# Fitting a minibinder to pyridoxamine 5'-phosphate oxidase

On pyridoxamine 5'-phosphate oxidase from Nonomuraea, a helix bearing acidic and hydrophobic side chains lies beside a valine-rich strand and several loops. A 94-residue minibinder covers this surface with its third and fourth helices and the loop between them.

Target sequence: MYQNGTGDRRLRELPETEALRLLAEVPFGRVVFTRHALPAIRPVNHVVVDGRIVIRSSPGTILGSHVAPAEAVVVAYEADELDGHERLGWSVIVTGVARLVTDPEEAALLRGMLTPWVAGEMEQVIRIQPEIVNGFALVPADARDGARTKIGPAG

Starting binder: SPENSEALRLLRELERLIRDEDSSDEEVAEAARRLREAAEREEDPEVLARVADGLRELILEYYERSGRRTDIPAMDELIGAFQAARGLARRRRR

Co-folded model of the target and the binder:
């Protein structure tokens, strides 16, 4: 017998609201975008404000250096908290639309919330509106749906 | 227990002050400083995460109350407290 109960973990699909809550509870993730017709990925710090993911990015990486006010780019965003020892945790992938935060006071506020030492650098503050949210929790095989794991903030 | 946490008590006090239209910016700044100091003594990473999440919401409320300004000293104190609680929550989960 080569298939048995050795899979003592299982994947549980997360409702969108739980997935976004988990993403909001960690301070960083990875943004995936297209640059020169190729996929690119960057680790970034984030905060979640009003259900939208907010990040800082150097001009010319995710959005162009001279972004038109209405410019928008489709991106993916991933955050996770996985414990390789316990084999528990969660992963969330968001596909959404990234836009520049253009109001100077709002951008300054959000920039301050992203790092405690951000000063004087003219980084873009980008807001990602989630459109598609996929989340999975890795839980014990016998766990009830909605049960909180020791590592996974599955609620 | 989390219900007895000094940091969570001070978070609730700060919330009351921010929502009190008669409170001064100086009262808000002092409450934020006290909360930061309590967060620095807090050892439970889940309490720290709740404090950070509450501060994030209160920063946005205070921003609107102040006429969408960021040049008020109380805002610096609120943001500093948020960053401290958030960083400590992550550090103490290890």
């Amino acid at each position: 017998m080569y298939q048995n109960g050795t899979g003592d973990r299982r994947l549980r699909e997360l409702p969108e609201t739980e997935a976004l809550r988990l993403l909001a509870e960690v301070p960083f993730g990875r943004v995936v975008f297209t640059r020169h017709a190729l996929p690119a990925i960057r680790p970034v710090n984030h905060v979640v404000v009003d259900g939208r993911i907010v990040i800082r990015s150097s001009p010319g990486t995710i959005l162009g250096s001279h972004v038109a006010p209405a410019e928008a780019v489709v991106v993916a965003y991933e955050a996770d908290e996985l414990d390789g020892h316990e084999r528990l945790g969660w992963s969330v992938i968001v596909t959404g639309v990234a836009r520049l935060v253009t109001d100077p006071e709002e951008a300054a506020l959000l920039r301050g919330m992203l790092t405690p030492w951000v000063a004087g650098e003219m980084e873009q503050v980008i807001r990602i509106q989630p459109e598609i949210v996929n989340g999975f929790a890795l839980v014990p095989a016998d766990a009830r749906d909605g049960a909180r794991t020791k590592i996974g903030p599955a609620g | 227990s989390p219900e007895n946490s000094e940091a969570l008590r001070l978070l609730r006090e700060l919330e009351r002050l921010i929502r009190d239209e008669d409170s001064s910016d100086e009262e808000v700044a002092e409450a934020a400083r006290r909360l930061r100091e309590a967060a620095e003594r807090e050892e439970d990473p889940e309490v720290l995460a709740r404090v950070a999440d509450g501060l994030r919401e209160l920063i946005l409320e205070y921003y609107e109350r102040s006429g969408r300004r960021t040049d008020i000293p109380a805002m610096d104190e609120l943001i500093g407290a948020f960053q401290a609680a958030r960083g400590l929550a992550r550090r103490r989960r290890r």

Each step makes one or two replacements in the reference, the best binder so far, and is judged against it. All structures and changes in binding come from computation, not experiment.

## Step 1: Y63F

The binder's Tyr63, in helix 3, rests against the target's Glu105 and Leu109 and hydrogen-bonds to the backbone of Glu106. With phenylalanine here, the design is predicted to bind better and becomes the reference.

Phe63 touches all three residues, and the binder's Arg68 gains a salt bridge to Glu106. Losing the hydroxyl may let this charge pair form, outweighing the lost hydrogen bond.

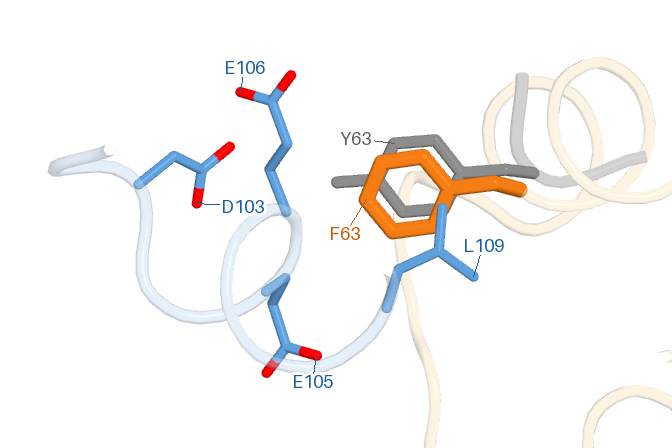
Y63F is shown with the old side chain in gray, the new in orange, and target residues Asp103, Glu105, Glu106 and Leu109 in blue. These views use one predicted model apiece and draw its polar contacts as dashes; some don't hold up in repeat predictions, and the text doesn't count them.

## Step 2: F63R

Arginine replaces the binder's Phe63, whose ring contacts the target's Glu105, Glu106 and Leu109. Predicted binding is far worse, so Phe63 stays.

The variant cannot be placed reliably on the target. Despite the acidic neighbors, a flexible, positive side chain apparently cannot stand in for a flat, nonpolar ring.

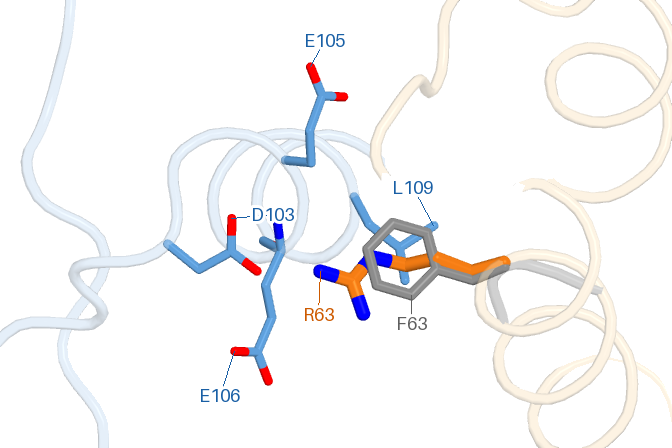
F63R is laid onto the reference pose beside target residues Glu105, Glu106 and Leu109.

## Step 3: R68Y

Arg68, in the binder's connecting loop, forms salt bridges with the target's Asp103 and Glu106. The tyrosine variant is predicted to bind far worse and is set aside.

No dependable model of the complex emerges. Neutral tyrosine cannot make either salt bridge, which probably deprives the loop of an anchor.

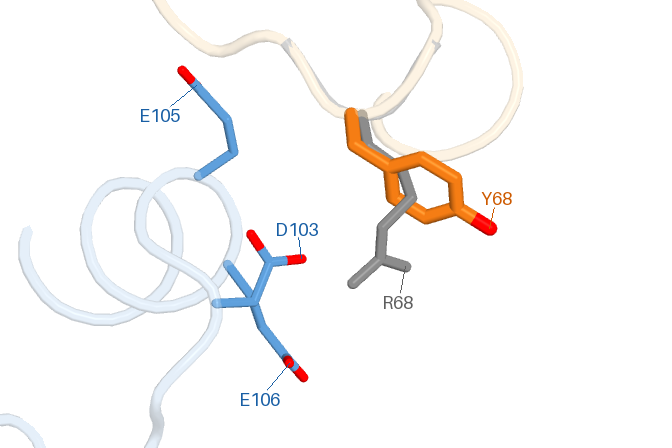
R68Y is overlaid on the reference pose near target residues Asp103, Glu105 and Glu106.

## Step 4: F63H and R86L

The binder's Phe63 lies against the target helix, while its Arg86, in helix 4, touches the target's Pro27 and hydrogen-bonds to the backbone of His46. Replacing them with histidine and leucine gives far worse predicted binding, and neither is kept.

The binder's position becomes uncertain. Histidine is smaller and more polar than phenylalanine, and leucine's side chain cannot donate a hydrogen bond, so either could be responsible.

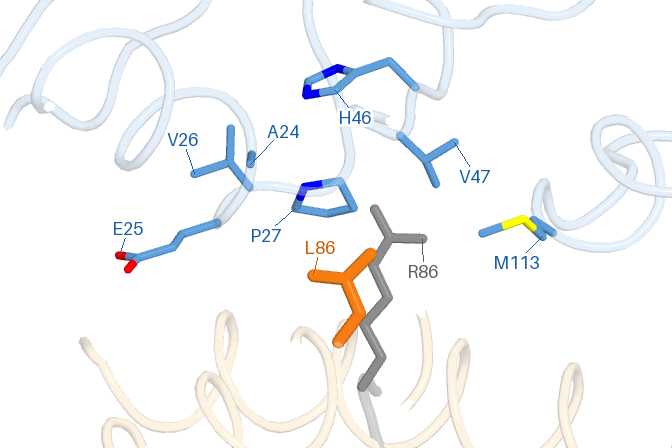
R86L appears with target residues Pro27, His46 and Val47.

## Step 5: R90W and R94P

Arg90, in binder helix 4, touches the target's Pro27 and forms a salt bridge with Glu81. The binder's terminal Arg94 has no lasting target contact. With tryptophan and proline in their places, the design is predicted to bind far better, and both are carried forward.

Trp90 spreads over the target's Val26, Pro27 and Phe28, while Pro94 meets Pro153. Covering these nonpolar residues plausibly repays the lost salt bridge, though the two contributions cannot be separated.

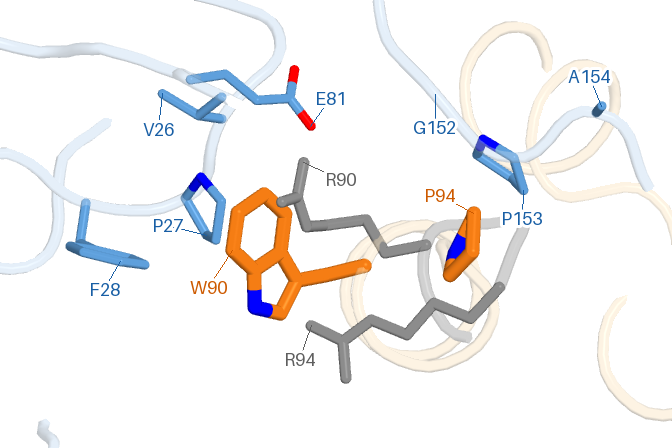
R90W and R94P are shown with target residues Val26, Pro27, Phe28, Glu81 and Pro153.

## Step 6: F63Y and P94Y

Tyrosine replaces both the binder's Phe63, on the target helix, and its Pro94, beside the target's Pro153. This pair is predicted to bind worse, leaving the reference unchanged.

Tyr63 regains its hydrogen bond to the Glu106 backbone, and the binder's Arg68 loses its salt bridge to that residue. Tyr94 only grazes the target's Glu81 and Pro153. Reversing step 1 likely contributes, but Tyr94 may too.

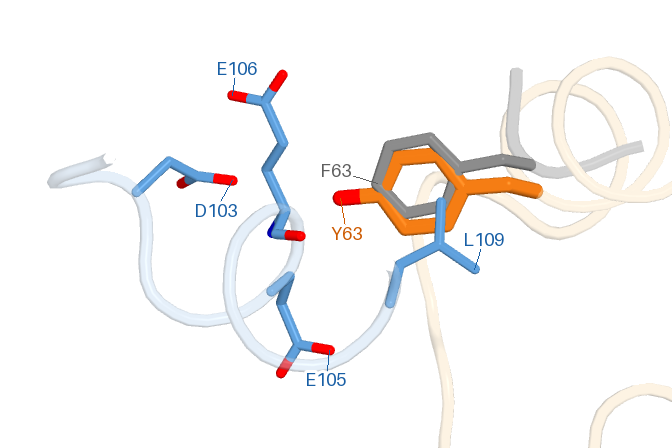
F63Y is drawn among target residues Asp103, Glu105, Glu106 and Leu109.

## Step 7: R56S

In the reference, Arg56 of binder helix 3 leans on the target's Val47 and Met113. Shortening it to serine improves predicted binding, and this variant becomes the reference.

Ser56 merely brushes Val48, Val49 and Met113. Elsewhere, the binder's Ile59, Ile79 and Phe82 gain contacts with the target's Met113, Leu109 and Val47 respectively, while Trp90 loses touch with the target's Phe28. Removing a bulky charged group may let the helices settle closer to the target.

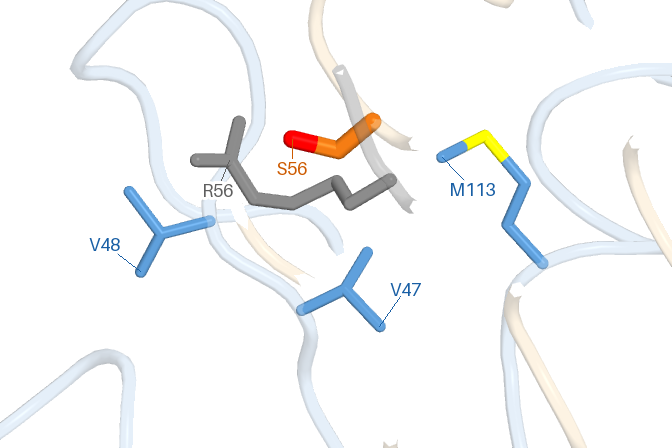
R56S is shown beside target residues Val47, Val48 and Met113.

## Step 8: Q83M and R93E

Gln83, in binder helix 4, hydrogen-bonds to the target backbone at Gly112, Met113 and Leu114. Arg93, in the binder's tail, pairs with the target's Glu81. With methionine and glutamate at these positions, the design is predicted to bind far worse and is dropped.

The complex has no trustworthy arrangement. Methionine cannot reproduce the amide's hydrogen bonds, and glutamate may repel Glu81, so both are plausible causes.

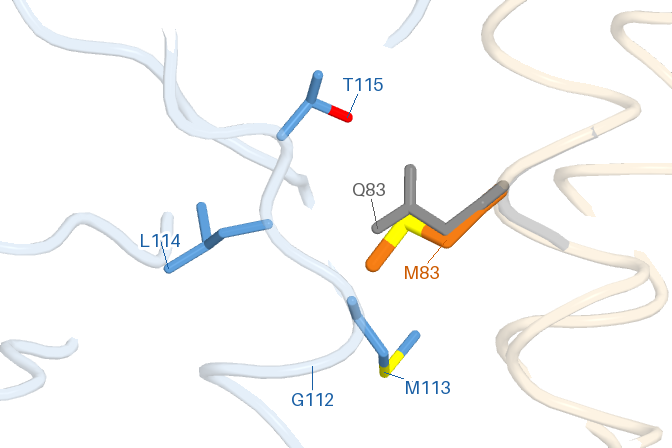
Q83M is laid onto the reference pose near target residues Gly112, Met113 and Leu114.

## Step 9: F63A

Alanine removes the binder's Phe63 ring from the target's Glu105, Glu106 and Leu109. The prediction is far worse binding, and the reference stands.

No reliable placement is found. A methyl group is presumably too small to cover this face of the helix.

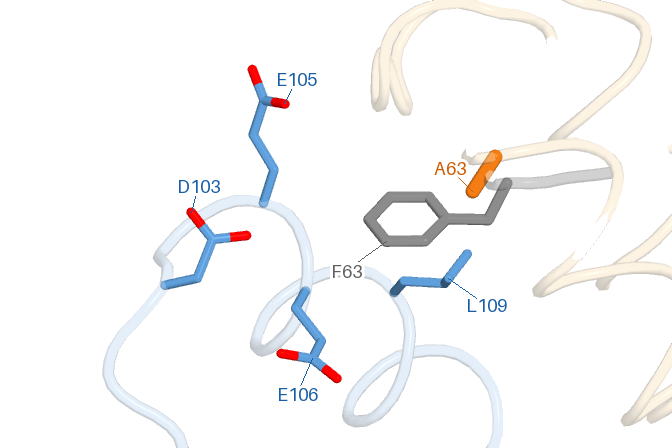
F63A appears with target residues Glu105, Glu106 and Leu109.

## Step 10: I59P and R68K

Ile59, in binder helix 3, contacts the target's Leu109 and Met113, and the binder's Arg68 bridges Asp103 and Glu106. The variant with proline and lysine is predicted to bind worse and is not kept.

Pro59 retains both partners, but Lys68 only skims the target's Asp103 and Glu105. The binder's Thr70 loses its backbone hydrogen bond to Glu105, and its Arg86 leaves Val47. Its Glu57 reaches the target's Val49 and the backbone of Asp50, bringing like charges together. Helix strain from proline and the lost salt bridges could each contribute.

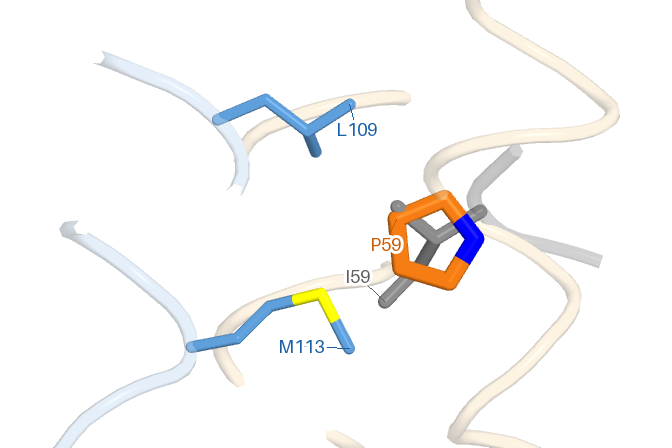
I59P is drawn beside target residues Leu109 and Met113.

## Step 11: L60F and F82Y

Leu60, in binder helix 3, touches the target's Val49, while Phe82, in helix 4, sits against Val47 and Met113. Enlarging both worsens predicted binding, so the reference is retained.

Phe60 contacts the target's Glu106 instead of Val49. Tyr82 keeps its partners, but the binder's Arg86 loses contact with Val47. The cost may come from leaving Val49, from placing a hydroxyl among nonpolar groups, or both.

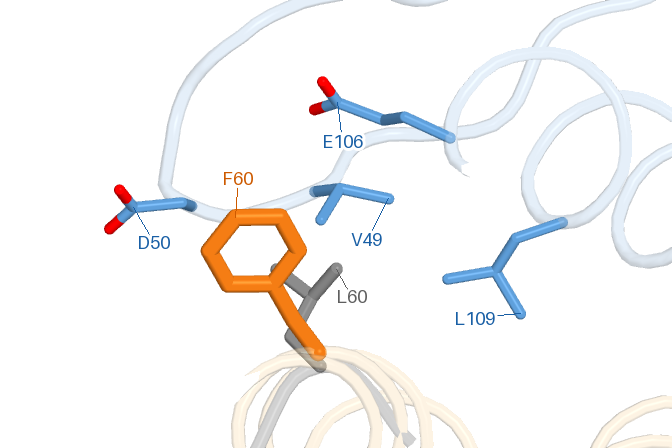
L60F is shown with target residues Val49, Asp50, Glu106 and Leu109.

## Step 12: R69E and R86F

The binder's loop residue Arg69 lightly touches the target's Glu105. Its Arg86 lies against Pro27 and Val47 and hydrogen-bonds to the His46 backbone. With glutamate and phenylalanine, binding is predicted to be far worse, and both are discarded.

The model yields no convincing complex. As in step 4, losing Arg86's hydrogen bond is a candidate cause, but Glu69 also puts negative charge near an acidic patch.

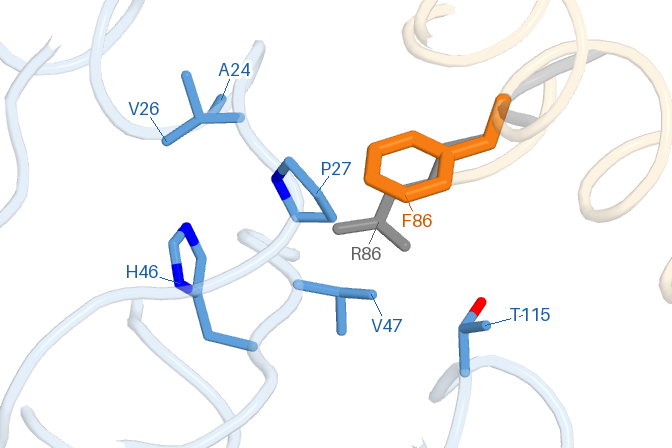
R86F is overlaid on the reference pose near target residues Pro27, His46 and Val47.

## Step 13: M75L

Met75, in binder helix 4, touches the target's Leu109. The leucine variant is predicted to bind about as well, and the reference keeps methionine.

Leu75 preserves the contact, with offsetting gains and losses elsewhere. Either hydrophobic side chain seems adequate here.

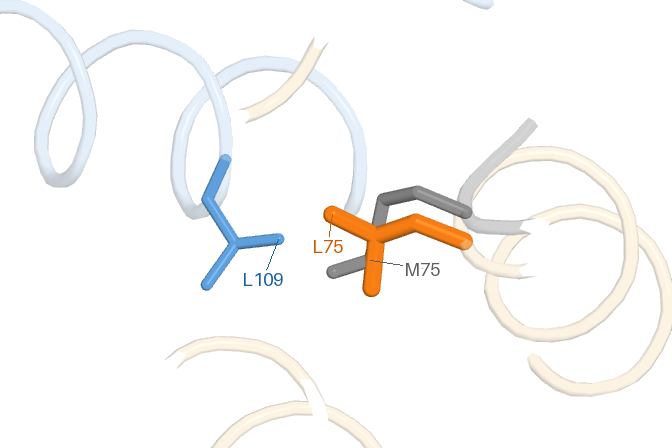
M75L appears beside the target's Leu109.

## Step 14: F63L

Leucine replaces the binder's Phe63, which spans the target's Glu105, Glu106 and Leu109. This design is predicted to bind far worse, so phenylalanine remains.

Leu63 reaches only Leu109. In the binder's loop, Arg68 loses its salt bridge to Glu106, and Thr70 rests against Glu105 without its former hydrogen bonds. Hydrophobicity alone appears insufficient, and the ring may also help position the loop.

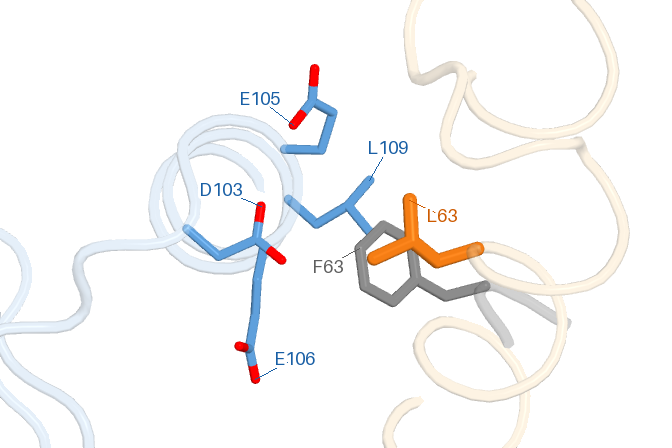
F63L is drawn among target residues Asp103, Glu105, Glu106 and Leu109.

## Step 15: R93Y

Arg93, in the binder's tail, forms a salt bridge with the target's Glu81. Tyrosine makes predicted binding worse and is not adopted.

Tyr93 makes only glancing contact with the target's Glu81 and Ile151, probably too little to compensate for the charge pair.

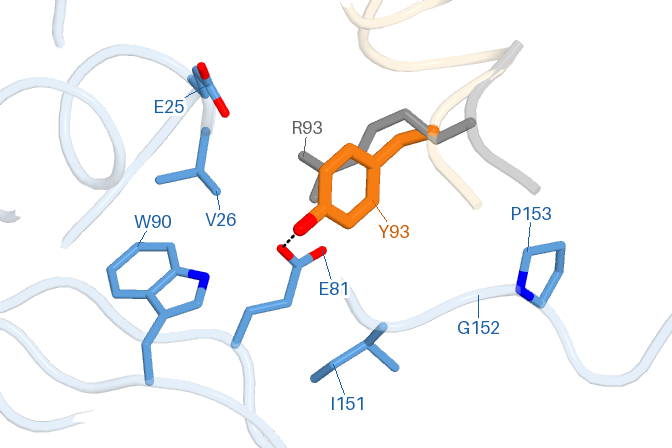
R93Y is shown with target residues Glu81, Ile151 and Pro153.

## The best design and what the target favors

The best design comes from step 7. It carries R56S, Y63F, R90W and R94P and is predicted to bind far better than the start.

Final binder: SPENSEALRLLRELERLIRDEDSSDEEVAEAARRLREAAEREEDPEVLARVADGLSELILEYFERSGRRTDIPAMDELIGAFQAARGLAWRRRP

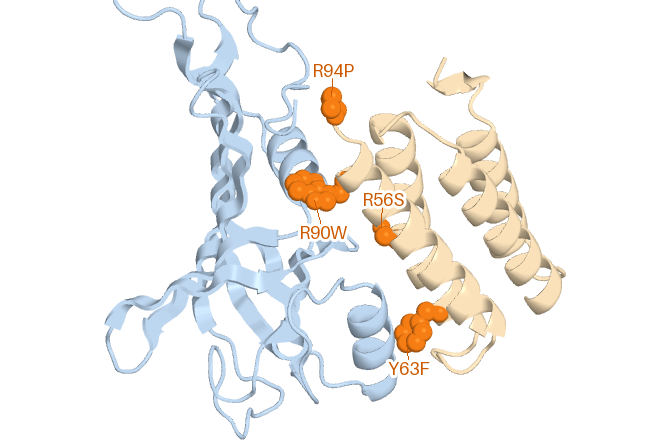
The final complex shows the target in pale blue, the binder in pale orange, and side chains that differ from the start as orange spheres.

The predictions favor a hydrophobic center, with the binder's Ile59, Leu60, Met75, Ile79 and Phe82 covering the target's Val47, Val49, Leu109 and Met113. Leucine serves about equally at binder position 75, and small serine is preferred to arginine at 56. Position 63 does best with phenylalanine: tyrosine is worse, and arginine, alanine and leucine are far worse. Trp90, over the target's Val26 and Pro27, is favored together with Pro94.

Around this center, the models favor positive partners for the target's acids: binder Arg68 for Asp103 and Glu106, and Arg93 for Glu81. The binder's Thr70 hydrogen-bonds to Glu105, while its Gln83 and Arg86 donate hydrogen bonds to the target backbone.

The predictions argue against trading either salt-bridging arginine for tyrosine. Less firmly, because the evidence comes from paired replacements, they also disfavor nonpolar residues at 83 and 86, proline at 59, and larger side chains at 60 and 82.